# Antibody mutations against a DinB-like protein

An arginine on one helix of the target, with a glutamate just a turn away, presents an antibody with opposite charges side by side. The target is a DinB-like domain-containing protein from Ferroacidibacillus organovorans, and the binder is an antibody Fv. Every structure and outcome here is a prediction, with no measured affinity behind it.

Target sequence: MFVTDKTMNLFLRISEYRVVGNYLPKVRRCLDSLNTQQLWEHETHEANSVGGILLHICEQFDRHTARYNQVGTVTAAGIEDYFPDMGLSPEELVAKIEETFTAWQRAIHELLSDESRVVDLFSIYHLIEHTSYHLGQIVDRVQRKTGESFQFVQKDLNERSLRAIVEDETVE

Starting Fv: VH: EVQLVESGGGLIQPGGSLRLSCAASGLTIGRYRMSWVRQAPGKGLEWVSVIKKSGKTEYADSVKGRFTISRDNSKNTLYLQMNSLRAEDTAVYYCARTYNGKYSWGQGTLVTVSS VL: DIQMTQSPSSLSASVGDRVTITCQASQDVIFLVNWYQQKPGKAPKLLIYDAVILDTGVPSRFSGSGSGTDFTFTISSLQPEDIATYYCQQLIETPRTFGQGTRLEIK

Here is the predicted structure of the unmutated complex.
Amino acid sequence: MFVTDKTMNLFLRISEYRVVGNYLPKVRRCLDSLNTQQLWEHETHEANSVGGILLHICEQFDRHTARYNQVGTVTAAGIEDYFPDMGLSPEELVAKIEETFTAWQRAIHELLSDESRVVDLFSIYHLIEHTSYHLGQIVDRVQRKTGESFQFVQKDLNERSLRAIVEDETVE
Amino acid sequence: EVQLVESGGGLIQPGGSLRLSCAASGLTIGRYRMSWVRQAPGKGLEWVSVIKKSGKTEYADSVKGRFTISRDNSKNTLYLQMNSLRAEDTAVYYCARTYNGKYSWGQGTLVTVSS
Amino acid sequence: DIQMTQSPSSLSASVGDRVTITCQASQDVIFLVNWYQQKPGKAPKLLIYDAVILDTGVPSRFSGSGSGTDFTFTISSLQPEDIATYYCQQLIETPRTFGQGTRLEIK
């Protein structure tokens, strides 16, 4: 029974590319453009800060990583309201996000190596969609705060990257 | 238990031809991306050629038109046919299998191109 | 072709030191970078793949980091058996080019 295993492996690798190969570089570029005050300011009383949104994303990834490793107690409570203000510099927050995404990347490779794995397709798909949604918020806000216009190039790099990943995947 | 063993290296004059072989055991070479990588004495690693699972091939510009990668699945053996050899082709030639982005290497065979 | 530029080209350090080697790609290679150790007369040995993933059996003192164009390989506490030449390699496109190598020696 291997048809779903091949498709799931491809989905995991595409997800890895989206997070580490696509989202992370965009986050780095955004944070390179901000100072600490801009990172934690709230545009309105009820709006979350850029830093708060990024830590919210980190919490989501940490919960997925803990779930896959089955380590410690992982609480689901309050995640939709968890947008902390921490005062980290942009450089410190980049380092935290890199550590978070790298830990998740390692967990994905552990899932890829375990034929007995149980992978929740909807949970991972939601994580990718949720991150993409918030990244759109962050990019738009950073461009408005700084006056910059990011030119995130979308030529054939995404397809070339996916092809390189697929060409090295095993078959049955 | 996966092993790649290269053979067919030796001393050859410029302009000559040589065929390298890479015998595989513990794996079926037709299921993997297979590559040749070379290293000139005292120099770094240089990617040379690949044959993909589909059978499509690619070459470094330095060897295009002179080298041909192929495989014989019935003998579980990868080949590199080297024609019009030049002094700069002198190197240890490694056979490698790619699996999930990881290269597994043979021990290499030395090719010396000298007058 | 994508050029991979390693720094430094040679390095001398004492046992127990933290050693850092960098590799810069001329184009975005996302995370498709391998690190190899090669001892004299031997084939290269894979240490790290996908920039950050340790190969099976590789000691935990070795690590990799980075994505995009800038990559770092670290030995947290240098051991005598780590004397070797180290190479990075990009895997996003053919030719899958290597860095020029970093020769590591013990003081």

Numbering runs sequentially along each chain. Antibody residues are marked heavy-chain or light-chain, and unmarked contact partners belong to the target. Each variant is built on, and compared with, the best design so far, called the template.

## Light-chain Val52Ala

Light-chain Val52, in CDR-L2, packs against the target's Thr102 and Gln105. Introducing Val52Ala keeps the predicted affinity about the same, and the template stays. The alanine gives up that packing but makes a backbone hydrogen bond to Arg106, while light-chain Ser67 trades its bond to Arg28 for one to the Val20 backbone. These exchanges may roughly cancel.

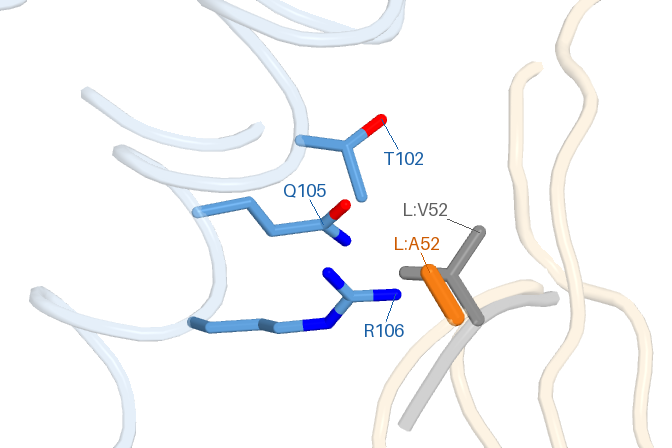
Light-chain Val52Ala beside Thr102, Gln105 and Arg106, with the old side chain gray, the new one orange and target residues blue. Dashes in these pictures mark polar contacts in a single prediction; the text counts only contacts that most of the models share.

## Light-chain Val52Glu

The same valine, resting on Thr102 and Gln105, now becomes glutamate. Introduce Val52Glu and what you get is a steep decline in predicted binding, so valine stays. The variant has no reliable docked position. Since alanine is tolerated, the likely trouble is pressing a longer, charged side chain against this helix.

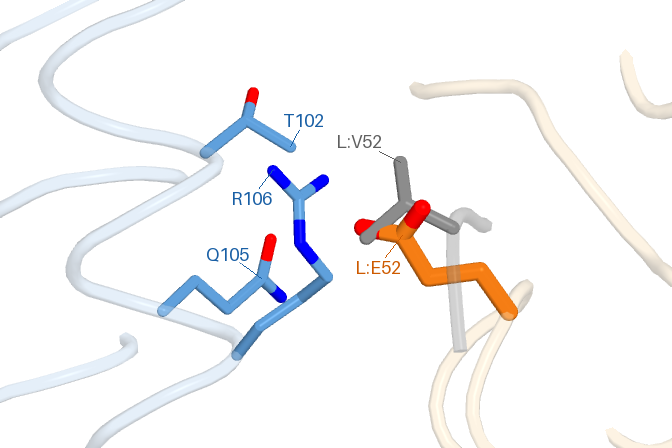
Light-chain Val52Glu with the target's Thr102, Gln105 and Arg106.

## Heavy-chain Asn100Leu and light-chain Phe31Asn

Heavy-chain Asn100, in CDR-H3, grazes Glu169 and Thr170, while light-chain Phe31, in CDR-L1, lies across Glu16, Tyr17 and Val20. When both mutations are modeled, the complex is strongly destabilized, and neither is kept. Its arrangement becomes uncertain. Losing the phenyl ring's broad contact is a plausible cause, but the leucine could also be responsible.

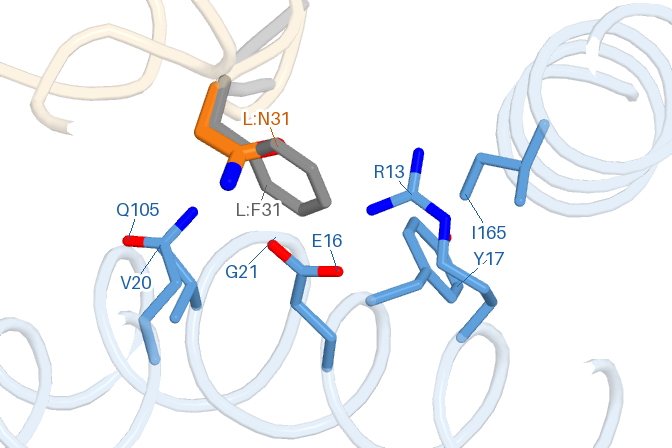
Light-chain Phe31Asn, laid onto the template's pose, near the target's Glu16, Tyr17 and Val20.

## Light-chain Asp28Glu

Light-chain Asp28, in CDR-L1, has no steady contact with the target. Introducing Asp28Glu raises the predicted affinity, and this variant becomes the template. The longer side chain just reaches Pro25, and light-chain Ser67 gains a hydrogen bond to Glu98. Such modest changes do not clearly explain the gain.

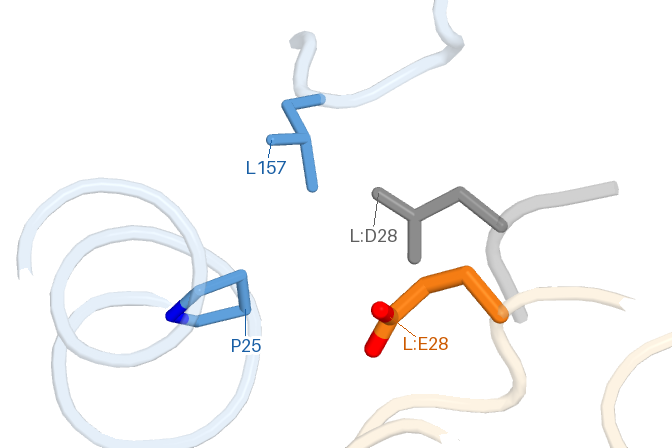
Light-chain Asp28Glu with the target's Pro25 and Leu157.

## Light-chain Leu32Ile

Light-chain Leu32, in CDR-L1, packs against Ile165. Introduce Leu32Ile and predicted binding falls sharply, so leucine stays. No dependable pose emerges. Isoleucine is just as hydrophobic but branches nearer the backbone, which suggests that shape matters here.

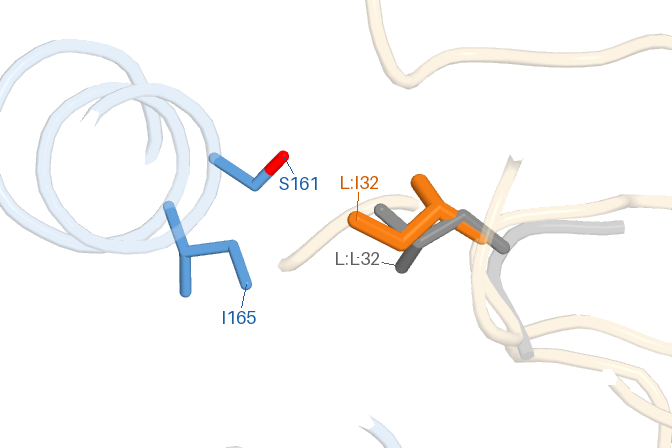
Light-chain Leu32Ile with the target's Ser161 and Ile165.

## Light-chain Ile53Ser

Light-chain Ile53, in CDR-L2, rests on Gln105, Arg106 and His109. When Ile53Ser is modeled, the complex is stabilized, and the mutation joins the template. Serine both touches His109 and hydrogen-bonds to it, and light-chain Gly64 gains a backbone bond to Arg106. Light-chain Asp50 now packs on His109, losing its hydrogen bonds to that residue and Gln105, and the light-chain Ser67 bond to Glu98 disappears. A small hydroxyl side chain probably lets the loop settle more comfortably against this polar helix face.

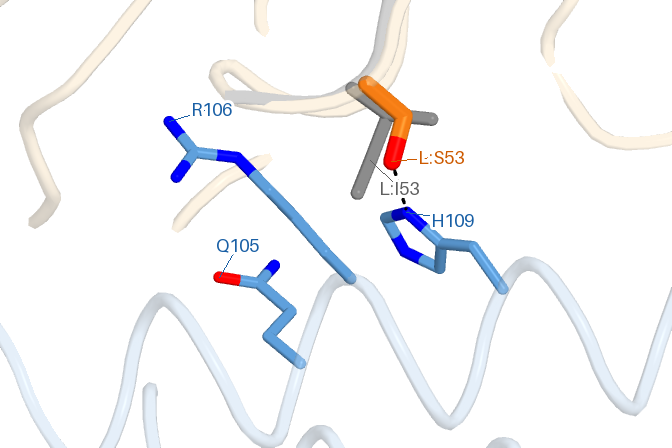
Light-chain Ile53Ser with the target's Gln105, Arg106 and His109.

## Heavy-chain Arg33Asn and Gly101Ser

Heavy-chain Arg33, in CDR-H1, forms a salt bridge with Asp168, and heavy-chain Gly101, in CDR-H3, only brushes Glu169. Introducing Arg33Asn and Gly101Ser raises the predicted affinity, and both enter the template. The asparagine hydrogen-bonds to the Asp168 backbone, heavy-chain Lys52 picks up the salt bridge, and the serine bonds to Arg13. Light-chain Ile30 also gains packing on Val20 and Leu157. The pair seems to add polar contacts while leaving Asp168 paired, though neither mutation can be credited alone.

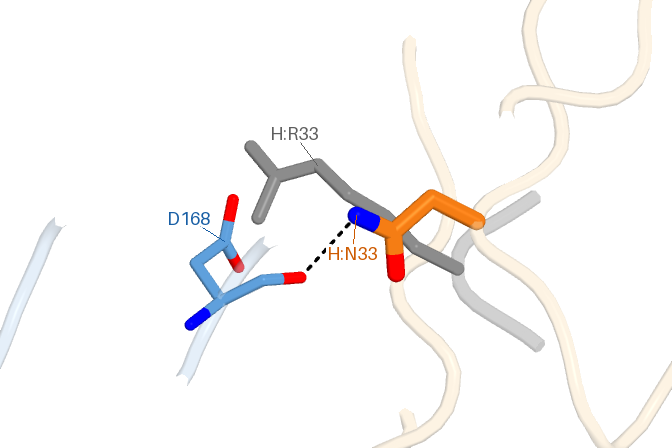
Heavy-chain Arg33Asn with the target's Asp168.

## Heavy-chain Lys102Arg and light-chain Glu93Ser

Neither heavy-chain Lys102, in CDR-H3, nor light-chain Glu93, in CDR-L3, touches the target consistently. Introduce both mutations and there is no real shift in predicted binding, so the template stands. The arginine skims Ser113 and the serine makes no lasting contact, as might be expected outside the core of the interface.

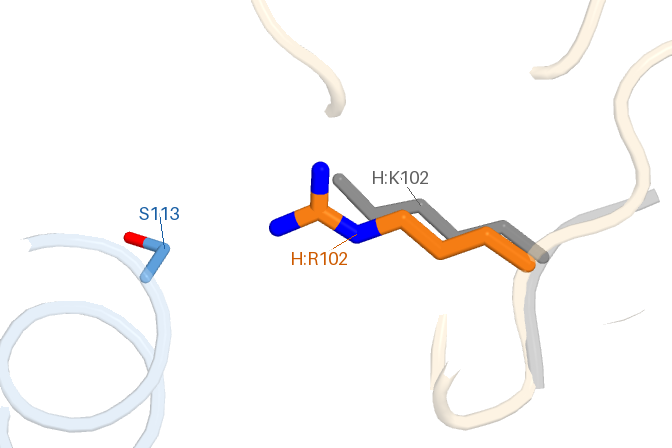
Heavy-chain Lys102Arg with the target's Ser113.

## Light-chain Ser53Trp

Light-chain Ser53 sits against His109 and hydrogen-bonds to it. When Ser53Trp is modeled, the complex is severely destabilized, and serine stays. The antibody finds no convincing placement. Serine outperforms both isoleucine and tryptophan here, suggesting a tight spot that suits a small polar group.

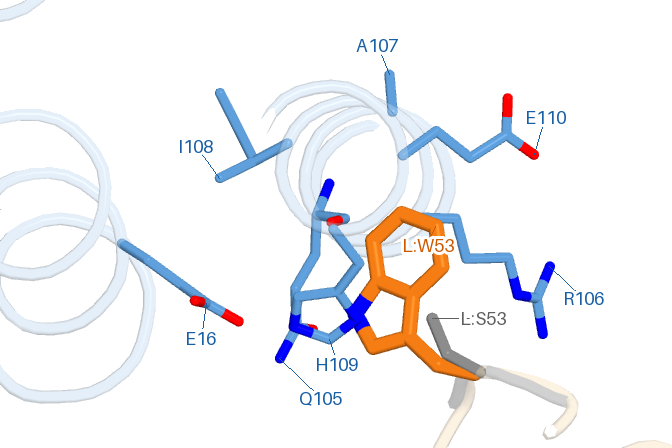
Light-chain Ser53Trp, laid onto the template's pose, near the target's Gln105, Arg106 and His109.

## Heavy-chain Lys52Tyr and light-chain Asp50Trp

Heavy-chain Lys52, in CDR-H2, pairs with Asp168. Light-chain Asp50, in CDR-L2, pairs with Arg13 and touches His109, but also lies near the like-charged Glu16. Introducing Lys52Tyr and Asp50Trp lowers the predicted affinity, and both are dropped. The tyrosine hardly meets Asp168, the tryptophan packs on His109 and Leu112, and heavy-chain Ser101 loses its bond to Arg13. Aromatic packing apparently cannot repay two lost salt bridges, although each mutation's share is unknown.

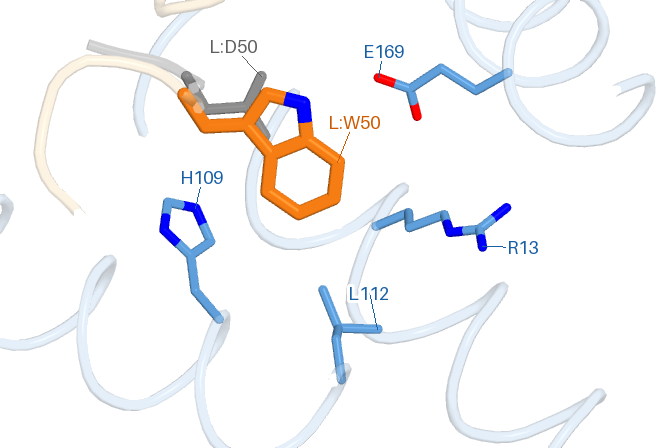
Light-chain Asp50Trp with the target's Arg13, His109, Leu112 and Glu169.

## Light-chain Leu32Tyr

In the current template, light-chain Leu32 packs against Tyr17. Introduce Leu32Tyr and what you get is a decline in predicted binding, so leucine stays. The tyrosine leans on Ile165 instead. Together with the isoleucine result, this suggests that the space between Tyr17 and Ile165 fits leucine's particular shape.

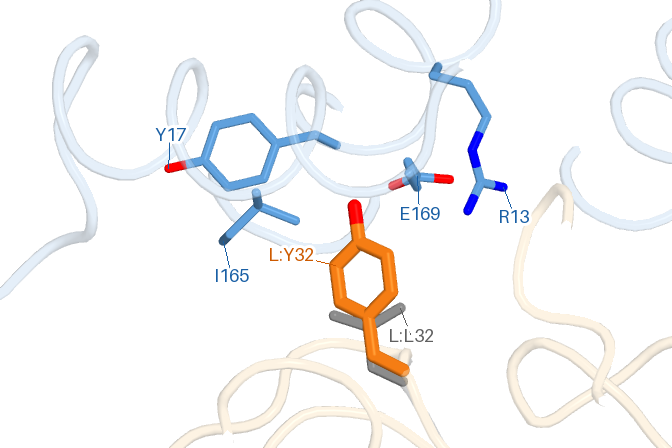
Light-chain Leu32Tyr with the target's Arg13, Tyr17, Ile165 and Glu169.

## Heavy-chain Arg31Lys

Heavy-chain Arg31, in CDR-H1, makes only glancing contact with Val171. When Arg31Lys is modeled, the complex is essentially unaffected, and the template stands. Lysine just brushes Glu172, so this charge-preserving swap probably has little to disturb.

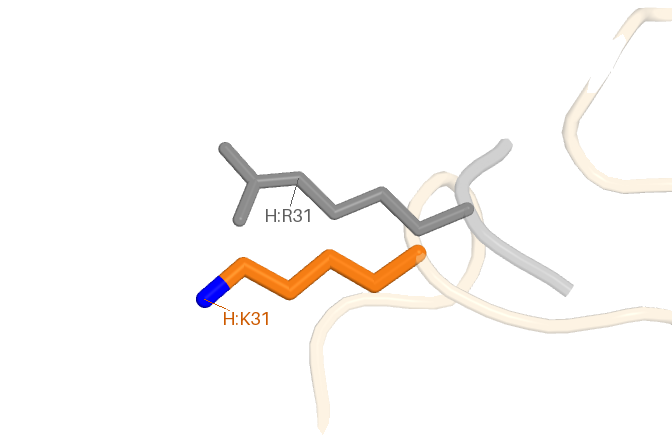
Heavy-chain Arg31Lys, with no target residue close enough to be drawn.

## Heavy-chain Lys102Arg

Heavy-chain Lys102, which has no steady partner, now changes by itself. Introducing Lys102Arg keeps the predicted affinity about level, and it is not adopted. The arginine again only skims Ser113, consistent with a peripheral position.

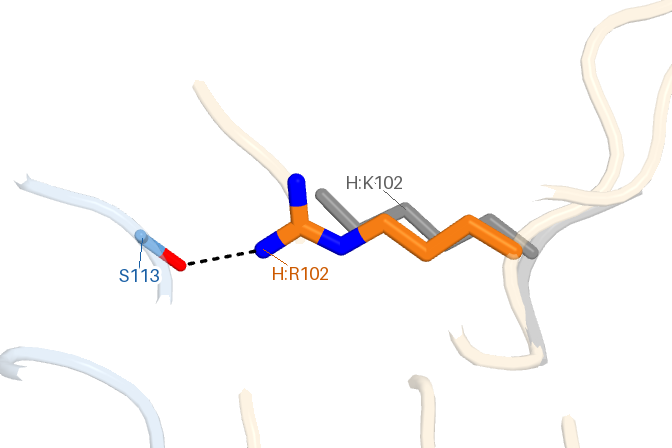
Heavy-chain Lys102Arg with the target's Ser113.

## Heavy-chain Asn33Leu

Heavy-chain Asn33 hydrogen-bonds to the Asp168 backbone. Introduce Asn33Leu and predicted binding declines, so asparagine stays. Leucine, whose side chain cannot hydrogen-bond, only grazes Asp168 and Glu169. Heavy-chain Ser101 gains a backbone bond to Glu169, but light-chain Ile30 shifts from Val20 and Leu157 to Gly21, and light-chain Phe31 leaves Arg13. The asparagine may therefore help position both chains.

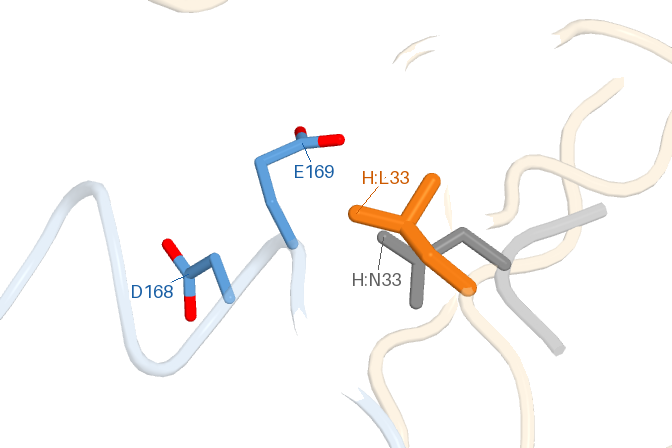
Heavy-chain Asn33Leu with the target's Asp168 and Glu169.

## Heavy-chain Arg31Lys and light-chain Glu28Asp

Heavy-chain Arg31 lightly touches Val171, and light-chain Glu28 has no steady contact in this template. When both mutations are modeled, the complex is largely unaffected, and the template stands. Lysine brushes Val171 and the restored aspartate makes no lasting contact. The earlier benefit of glutamate may thus depend on the surrounding design.

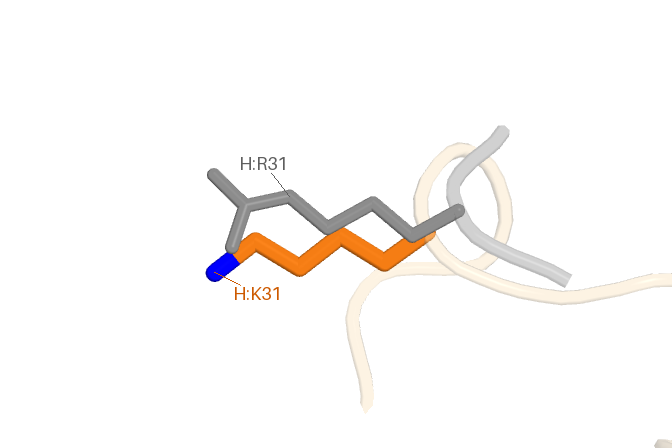
Heavy-chain Arg31Lys, with no target residue near enough to appear.

## Light-chain Phe31Met

Light-chain Phe31 now spans Arg13, Glu16, Tyr17 and Val20. Introducing Phe31Met keeps the predicted affinity about the same, and phenylalanine is retained. Methionine covers all of these but Arg13, and heavy-chain Arg31 gains packing on Glu172. A sizeable nonpolar side chain seems sufficient, even without a ring.

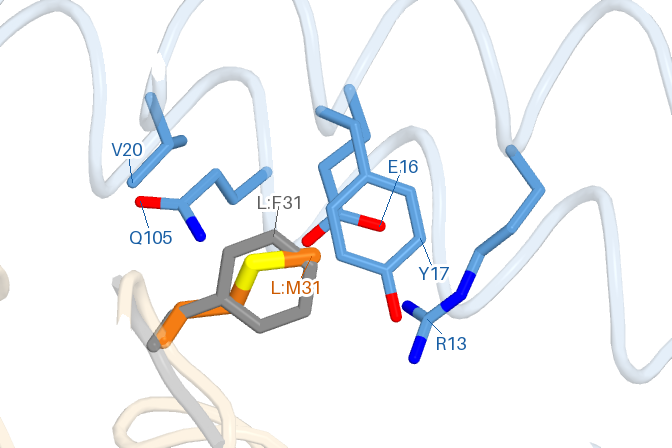
Light-chain Phe31Met with the target's Arg13, Glu16, Tyr17, Val20 and Gln105.

## What the predictions favor

The best design carries light-chain Asp28Glu and Ile53Ser with heavy-chain Arg33Asn and Gly101Ser. It is predicted to bind far better than the starting Fv, with a confidently modeled interface.

Final Fv: VH: EVQLVESGGGLIQPGGSLRLSCAASGLTIGRYNMSWVRQAPGKGLEWVSVIKKSGKTEYADSVKGRFTISRDNSKNTLYLQMNSLRAEDTAVYYCARTYNSKYSWGQGTLVTVSS VL: DIQMTQSPSSLSASVGDRVTITCQASQEVIFLVNWYQQKPGKAPKLLIYDAVSLDTGVPSRFSGSGSGTDFTFTISSLQPEDIATYYCQQLIETPRTFGQGTRLEIK

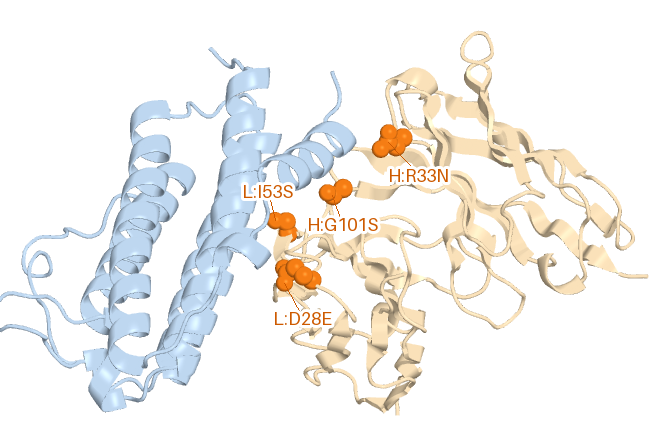
The whole final complex, with the target pale blue, the antibody pale orange and side chains that differ from the start as orange spheres.

On the target's Tyr17 and Val20 patch, the predictions favor nonpolar cover from light-chain Ile30, phenylalanine or methionine at light-chain 31, and leucine at light-chain 32. Along the helix from Thr102 to His109 they favor small side chains: valine or alanine at light-chain 52, and serine at light-chain 53.

The charged residues appear to want polar partners. Arg13 is held by light-chain Asp50 and heavy-chain Ser101, while Asp168 pairs with heavy-chain Lys52 and light-chain Arg96 and offers its backbone to heavy-chain Asn33. Conservative swaps at heavy-chain 31 and 102 make little predicted difference.

The predictions argue against glutamate at light-chain 52, tryptophan at light-chain 53, isoleucine or tyrosine at light-chain 32, and leucine at heavy-chain 33. They also disfavor trading the heavy-chain Lys52 and light-chain Asp50 salt bridges together for aromatic rings.